Engineer: What surface does the binder cover on this target, the ribonuclease P protein component from Alloalcanivorax?

Analyst: It covers several strands and a neighboring helix, where hydrophobic side chains lie exposed, along with adjoining loops rich in arginine. The structures and binding changes we discuss all come from computation, with nothing measured.

Engineer: The target sequence is MVHRSALPDSPSLSFTRDQRLLGGDQFRAVFDAPDFRVSDRYILILARRNNLPQARLGLVVGRRRARRAVDRGAIKRRAREQFRLRQHALAGLDLIVLLRAPCPPDGGRSATPLLASLLDKLLAKRQQD

The starting design, a 63-residue minibinder, is MSEERAREIEETIDSLWEAFIRRIRRYLRRNRDLSAEELRELIEKNLDSLEEQIDRVLREAEQ

In silico complex, binder last:
């Protein structure tokens, strides 16, 4: 039996490639005309309705409080986890999440509950239409 | 006193986020040929600048 590659099942490429960033046009659309915005001191989330059965995520982490790439990587991994946990509820949205680290590097531990809270606030706004 | 001051700080930070968003929009209108990586770099630079502004606000609040 020969292993089949993922290429024949192209739908998995939009998600299994772990795309962290939307394409340039989608990034522009979200900034130009977001349907939803939530923020706190450390995090901004902009969201725009897409015409897809799934959600997409673009992440940016500020360098001032997370200067090493490993520290930003840890924050990004935890943020992707919070996104994946909510992926069915977020379906149909393109999200840009901009994070400033709330404290010295801690593997993303302090940013996680802040992001979770804002994602839940975003979903609550979506229910109100 | 401390509740009122916290509110003022949060309002200032909200204003900085709003100004940041407007700045990014303006830049994107003027620069339509940016790649996804160039867009990410633009946003990162502006986020770093925003962090400096927030640090200034927080330092002044400590005085």
């Amino acid at each position: 039996m020969v292993h089949r590659s993922a290429l024949p099942d192209s739908p998995s490429l939009s998600f299994t490639r772990d795309q962290r960033l939307l394409g340039g046009d989608q990034f522009r659309a979200v900034f130009d005309a977001p349907d939803f915005r939530v923020s706190d001191r450390y995090i901004l989330i902009l969201a725009r309705r897409n015409n897809l059965p799934q959600a997409r995520l673009g992440l940016v982490v500020g360098r001032r409080r997370a200067r090493r790439a490993v520290d930003r990587g840890a924050i990004k991994r935890r943020a992707r986890e919070q996104f994946r946990l909510r992926q069915h509820a977020l379906a149909g949205l393109d999200l840009i999440v901009l994070l400033r680290a709330p404290c010295p590097p801690d593997g993303g531990r302090s940013a996680t509950p802040l992001l979770a809270s804002l994602l839940d606030k975003l979903l609550a706004k979506r229910q109100q239409d | 006193m401390s509740e009122e001051r916290a509110r003022e700080i949060e309002e200032t930070i909200d204003s900085l986020w709003e100004a940041f968003i407007r700045r990014i929009r303006r830049y994107l209108r003027r620069n339509r040929d940016l790649s996804a990586e160039e867009l990410r770099e633009l946003i990162e630079k502006n986020l770093d600048s925003l962090e400096e502004q927030i640090d200034r606000v927080l330092r002044e609040a400590e005085q």

How do they fit together?

Analyst: The binder has two helices joined by a loop. Its first helix lays Trp17, Phe20 and Ile21 against the target's Leu44. Its second sets Ile43 against the target's Phe27 and Phe31 and turns acidic residues toward the target's Arg63, Arg64 and Arg65.

Engineer: The first trial changes the binder's arginine 32 to proline, alanine 36 to glycine and glutamate 44 to aspartate. How does it fare?

Analyst: The set is computed to be favorable and becomes the working design. In the binder's loop, Pro32 keeps the backbone hydrogen bond to the target's Arg28, perhaps with added stiffness. On the second helix, Gly36 only grazes the target's Gly24, while the shorter Asp44 leaves the target's Val60 but retains the salt bridge to Arg63. No single swap can take the credit.

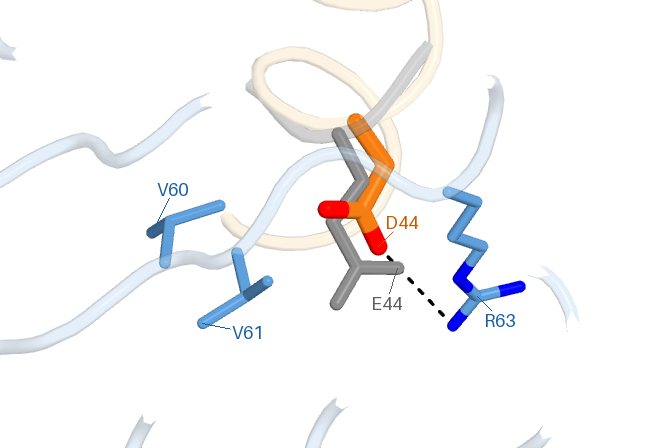
Glutamate 44 to aspartate near the target's Val60 and Arg63, with the old side chain gray, the new one orange and target residues blue. Each close-up shows one of several predicted models, with close polar atoms joined by dashes; some don't hold up in repeat predictions, and the text doesn't count them.

Engineer: What about leucine 39 to tyrosine, aspartate 44 to serine and aspartate 48 to asparagine, all on the second helix?

Analyst: They are expected to hurt badly, and no reliable pose emerges. The binder's two aspartates pair with the target's Arg63 and Arg64, and neutral replacements cannot form those salt bridges. Tyrosine may also be too bulky where leucine rests on the target's Phe27.

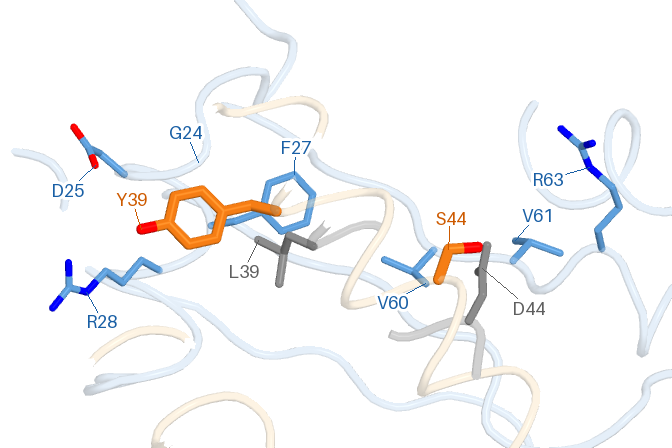
Leucine 39 to tyrosine and aspartate 44 to serine, with the target's Phe27, Val60 and Arg63.

Engineer: Suppose we change arginine 29 to phenylalanine and aspartate 55 to lysine.

Analyst: That is computed to be strongly unfavorable, leaving the binder's placement uncertain. The binder's Arg29 normally pairs with the target's Asp32, and its Asp55 with the target's Arg65 and Arg100. Phenylalanine has no charge to offer, and lysine would probably be repelled by those arginines.

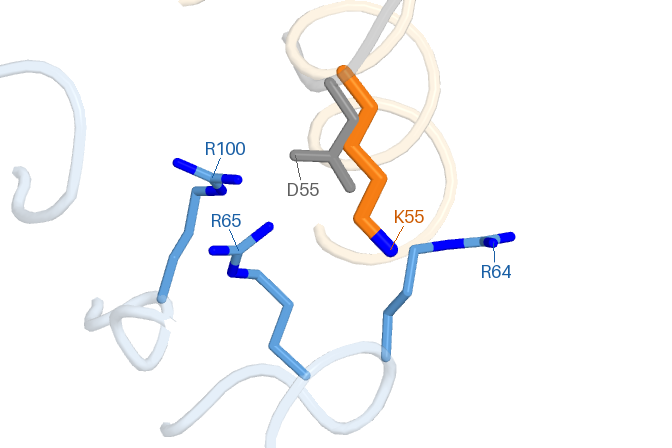
Aspartate 55 to lysine, laid onto the earlier pose, beside the target's Arg64, Arg65 and Arg100.

Engineer: And isoleucine 21 to alanine, with asparagine 31 to arginine and aspartate 33 to valine in the loop?

Analyst: These are expected to hurt a great deal, with no dependable pose to inspect. Alanine likely leaves a gap where the binder's Ile21 meets the target's Arg37, Leu44 and Leu46. The loop swaps also make the binder more positive near the target's Arg28, which Asn31 bonds to through the backbone and Asp33 just brushes.

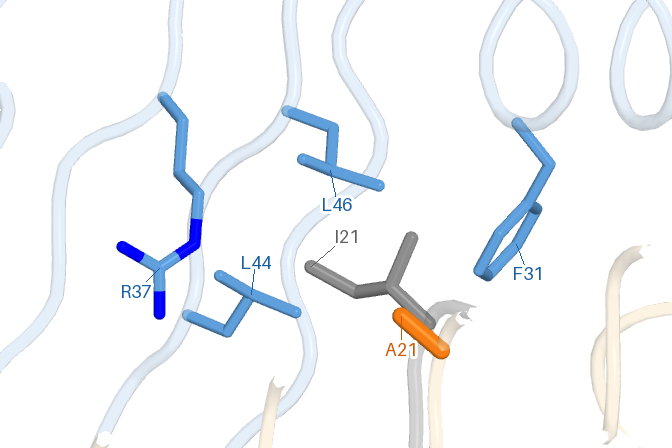
Isoleucine 21 to alanine, laid onto the earlier pose, with the target's Arg37, Leu44 and Leu46.

Engineer: How do leucine 28 to valine and glutamate 51 to histidine do?

Analyst: The pair is computed to be unfavorable. The binder's smaller Val28 stays on the target's Arg28 but loses Phe31. On the second helix, Glu51 forms a salt bridge with the target's Arg100, whereas His51 bonds to the backbone of the target's Leu99 and lies against Ala101 and Pro102. The pose shifts, and the binder's Trp17 loses its hydrogen bond to the target's Asp40 backbone.

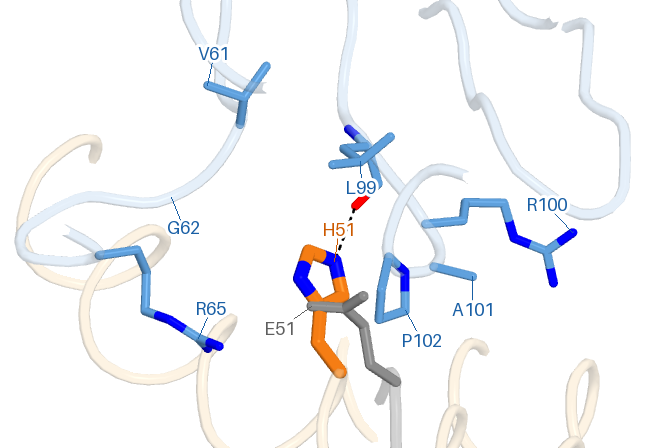
Glutamate 51 to histidine, with the target's Leu99, Arg100, Ala101 and Pro102.

Engineer: What happens with aspartate 14 to glutamate and leucine 39 to isoleucine?

Analyst: Together they are expected to help, and both enter the working design. On the first helix, Glu14 keeps the salt bridge to the target's Arg37, adds a backbone hydrogen bond with it and reaches the target's Ser39. The binder's Ile39 contacts the target's Gly24 as well as Phe27. Extra reach and a snugger branched side chain may both contribute.

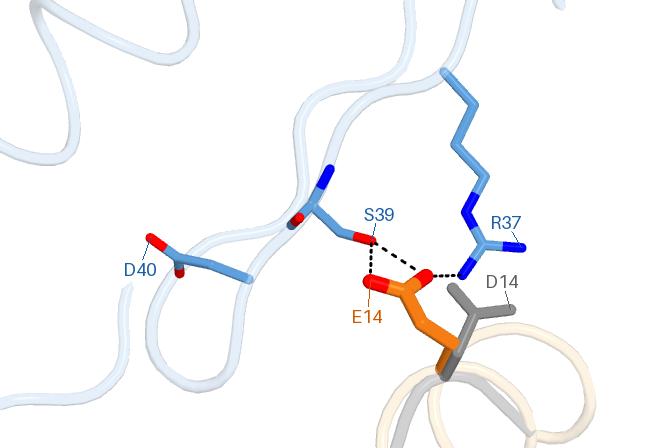
Aspartate 14 to glutamate, with the target's Arg37, Ser39 and Asp40.

Engineer: From there, take glutamate 11 to arginine, isoleucine 43 to alanine and glutamate 51 to histidine.

Analyst: The combination is computed to be highly unfavorable. Binder position 11 has no lasting contact either way. The binder's Ile43 touches the target's Phe27, Phe31, Val60 and Leu98, but alanine retains only Val60, presumably hollowing out the hydrophobic center. His51 gives up glutamate's links to the target's Arg63 backbone and Arg100.

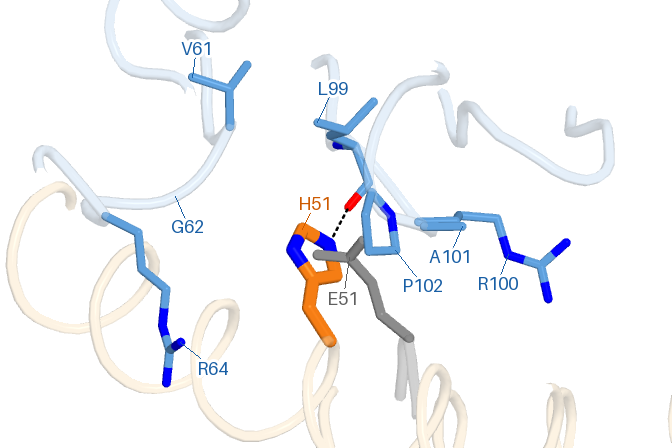
Glutamate 51 to histidine, with the target's Arg64, Leu99 and Arg100.

Engineer: What of leucine 42 to isoleucine with glutamate 51 to histidine?

Analyst: This pairing is expected to hurt severely. Neither residue at binder position 42 holds a contact with the target, so suspicion falls on His51, which trades the Arg100 salt bridge for the target's Leu99 and Pro102. The binder's Glu14 picks up that arginine but loses the target's Ser39.

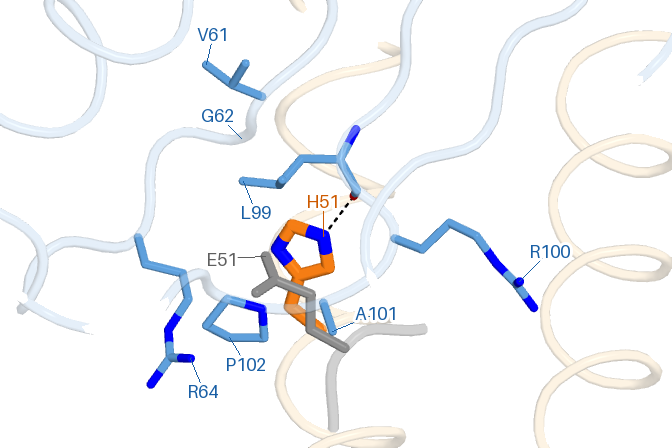
Glutamate 51 to histidine, with the target's Leu99, Arg100 and Pro102.

Engineer: And lysine 45 to arginine alongside glutamate 51 to histidine?

Analyst: Those are computed to be very unfavorable. Binder position 45 keeps its charge and stays clear of the target. His51 meets the target's Arg65 and Leu99 backbone, without the salt bridge to Arg100, while the binder's Trp17 and Phe20 lose the target's Leu98 and Phe31, respectively. Losing the acid may disturb packing well beyond its own position.

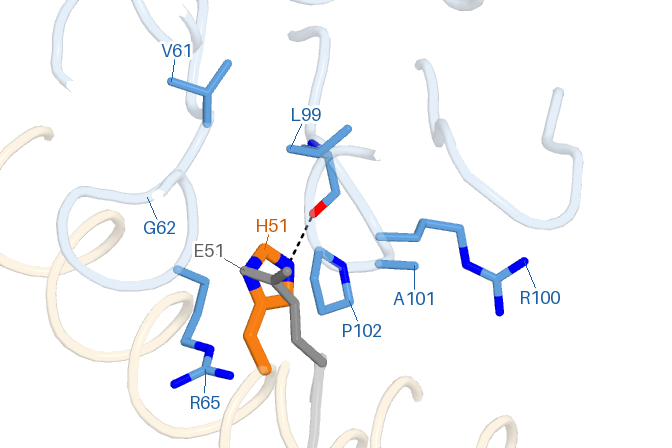
Glutamate 51 to histidine, with the target's Arg65, Leu99 and Arg100.

Engineer: What if we take just isoleucine 43 to alanine and glutamate 51 to histidine?

Analyst: By themselves they are expected to hurt greatly, so the earlier swap at position 11 is not needed for a large loss. Again the binder's Ala43 reaches only the target's Val60, and His51 settles by the target's Leu99, Ala101 and Pro102.

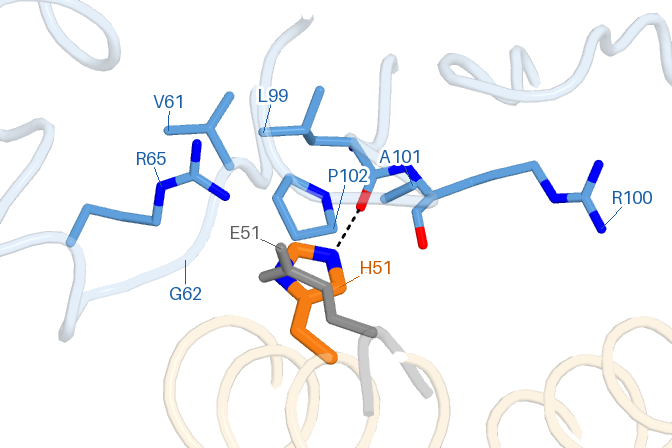
Glutamate 51 to histidine, with the target's Leu99, Ala101 and Pro102.

Engineer: Consider isoleucine 21 to leucine, arginine 40 to glutamine and glutamate 51 to histidine.

Analyst: That trial is computed to be markedly unfavorable. The binder's Leu21 keeps the target's Leu44 but exchanges Arg37 and Leu46 for Phe31. Its Gln40 still rests on the target's Phe27, without arginine's hydrogen bond to the Leu59 backbone. His51 again turns to the target's Leu99, so several losses may add up.

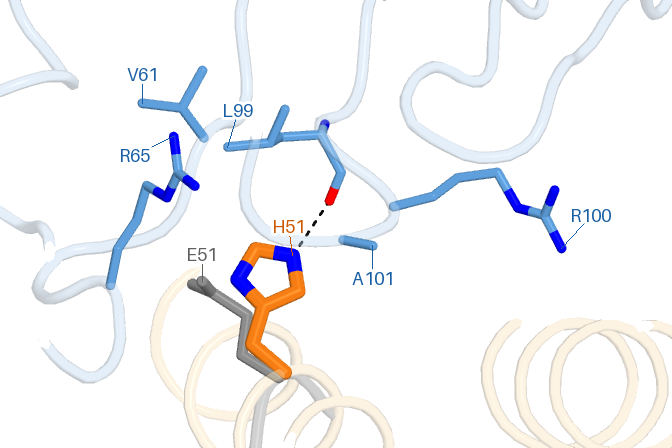
Glutamate 51 to histidine, with the old binder laid onto the new pose, near the target's Leu99 and Arg100.

Engineer: How about glutamate 18 to methionine, arginine 25 to proline and glutamate 51 to aspartate?

Analyst: They are expected to hurt heavily, and the complex has no trustworthy pose. Methionine cannot replace Glu18's salt bridge with the target's Arg37. Proline may kink the first helix, where Arg25 bonds to the backbone of the target's Phe31 and Asp32. The binder's Asp51 keeps the charge with less reach, but cannot be judged in this company.

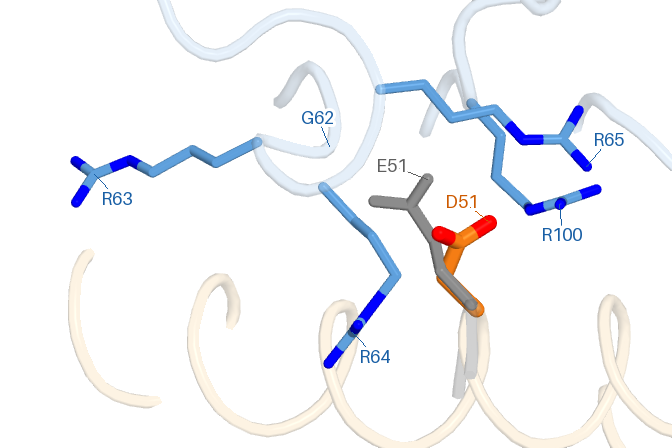
Glutamate 51 to aspartate, laid onto the earlier pose, with the target's Arg63, Arg64 and Arg100.

Engineer: What comes of isoleucine 24 to leucine, arginine 29 to asparagine and leucine 58 to isoleucine?

Analyst: The result is computed to be sharply unfavorable, with no convincing pose. The binder's Ile24 sits on the target's Phe31, and its Leu58 hardly meets the target's Arg41. Asparagine forfeits the salt bridge to the target's Asp32, but the contacts don't fully explain so large a loss.

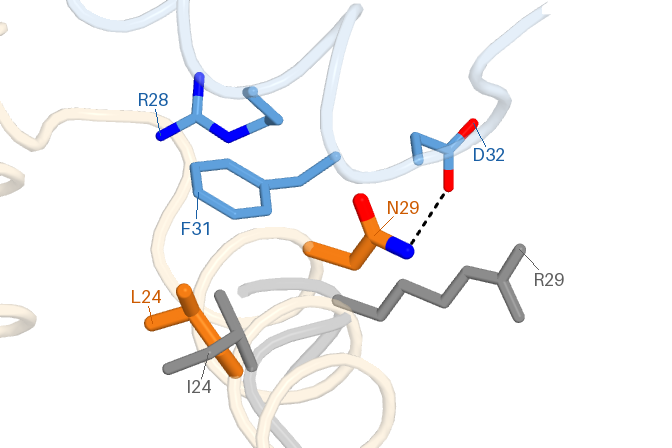
Arginine 29 to asparagine and isoleucine 24 to leucine, with the target's Arg28, Phe31 and Asp32.

Engineer: And leucine 28 to isoleucine, arginine 29 to tyrosine and aspartate 48 to histidine?

Analyst: These are expected to hurt. The binder's Ile28 preserves leucine's contacts with the target's Arg28 and Phe31, and His48 lies more fully against the target's Arg64. Tyr29, however, finds no partner in place of the target's Asp32, a plausible cost. A pose survives here, so losing that salt bridge need not undo the whole complex.

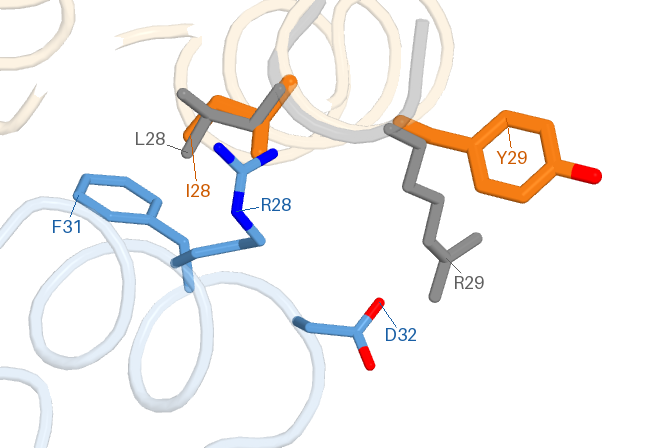
Leucine 28 to isoleucine and arginine 29 to tyrosine, with the target's Arg28, Phe31 and Asp32.

Engineer: Take isoleucine 39 to phenylalanine with glutamate 52 to glutamine.

Analyst: Computed to be deeply unfavorable, this pair yields no reliable placement. Glutamine removes the binder's charge opposite the target's Arg64. A ring may also crowd the target's Gly24 and Phe27, as with tyrosine earlier, though both aromatic swaps come with lost acids.

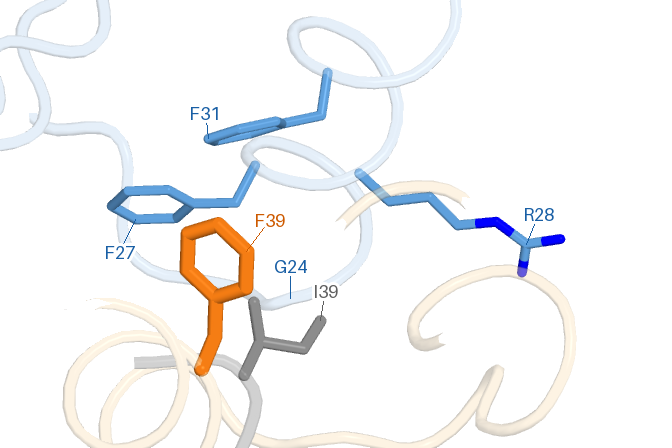
Isoleucine 39 to phenylalanine, with the target's Gly24, Phe27 and Arg28.

Engineer: What about glutamate 51 to histidine with isoleucine 54 to methionine?

Analyst: They are expected to hurt substantially. Both binder positions move off the target's Arg100 and onto its Ala101 and Pro102. The binder's Glu14 leaves the target's Arg37 and Ser39 for Arg100, suggesting that the new contacts come at the expense of the established fit.

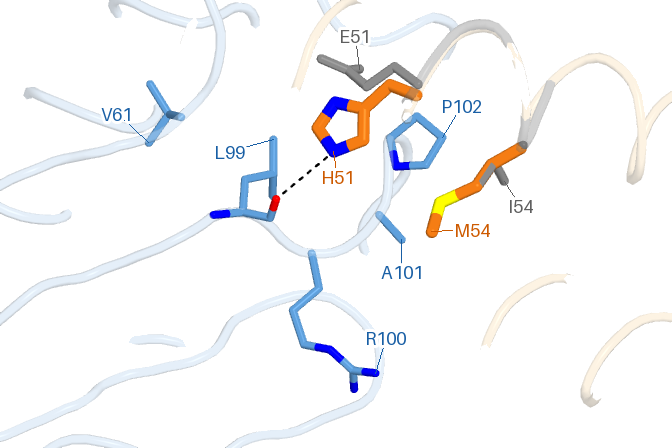
Glutamate 51 to histidine and isoleucine 54 to methionine, with the old binder laid onto the new pose, near the target's Arg100, Ala101 and Pro102.

Engineer: Suppose we change glutamate 14 to lysine, arginine 25 to lysine and isoleucine 43 to lysine.

Analyst: All together, they are computed to be severely unfavorable, and the pose is unresolved. The binder's Lys14 would face a like charge in the target's Arg37, and Lys43 would bury a charge among the target's phenylalanines. Lys25 may not reproduce arginine's bonds to the target backbone.

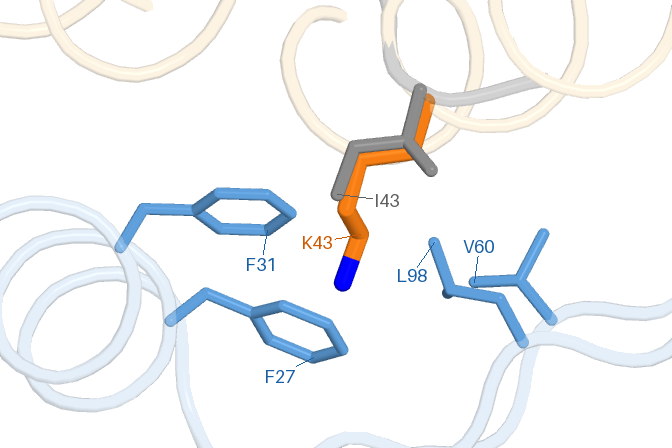
Isoleucine 43 to lysine, laid onto the earlier pose, with the target's Phe27, Phe31, Val60 and Leu98.

Engineer: How do glutamate 18 to glutamine and isoleucine 54 to tryptophan fare?

Analyst: The two are expected to hurt a lot. The binder's Gln18 only skims the target's Arg37, with no salt bridge. Trp54 touches the target's Arg41 as well as Arg100, but its bulk may pry at the interface, since the binder's Trp17 loses the target's Leu98 and its Ile21 loses the target's Arg37 and Leu46.

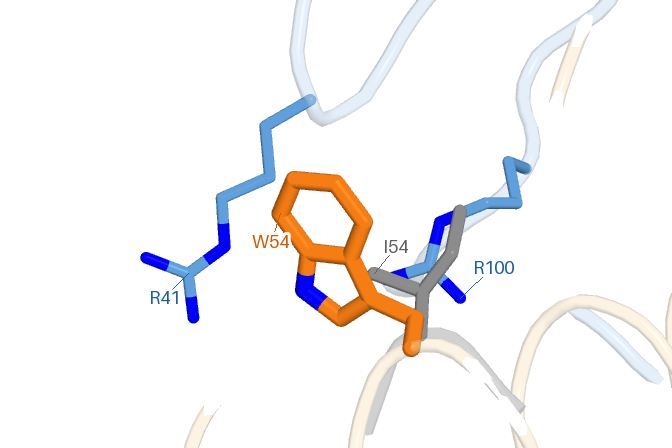
Isoleucine 54 to tryptophan, with the target's Arg41 and Arg100.

Engineer: Which design comes out best overall?

Analyst: The working design from the sixth trial, carrying Glu14, Pro32, Gly36, Ile39 and Asp44. It is predicted to bind far better than the start, with a confidently modelled interface.

Its sequence is MSEERAREIEETIESLWEAFIRRIRRYLRRNPDLSGEEIRELIDKNLDSLEEQIDRVLREAEQ

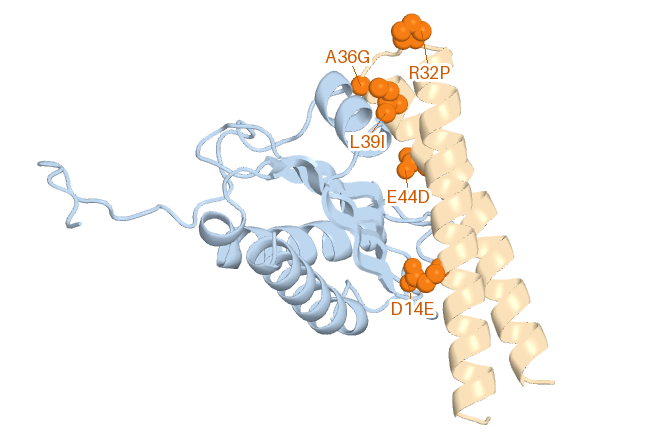
The whole final complex, with the target pale blue, the binder pale orange and side chains that differ from the start as orange spheres.

Engineer: So what does this target want from a binder?

Analyst: The predictions favor a hydrophobic center, with the binder's Trp17, Phe20, Ile21, Ile24, Leu28, Ile39 and Ile43 covering the target's Phe27, Phe31, Leu44 and Leu98. Around it they favor binder acids: positions 14 and 18 for the target's Arg37, position 44 for Arg63, and positions 51, 52 and 55 for Arg64, Arg65 and Arg100. The binder's Arg25 and Arg29 suit the target's Asp32.

They disfavor neutralizing or reversing those charges, shrinking positions 21 or 43, burying a lysine, placing proline mid-helix, and adding rings at 39 or 54. Since the swaps come in groups, each warning is an inference. The best supported is to avoid histidine in place of the binder's Glu51, as every variant carrying it is predicted to bind less well.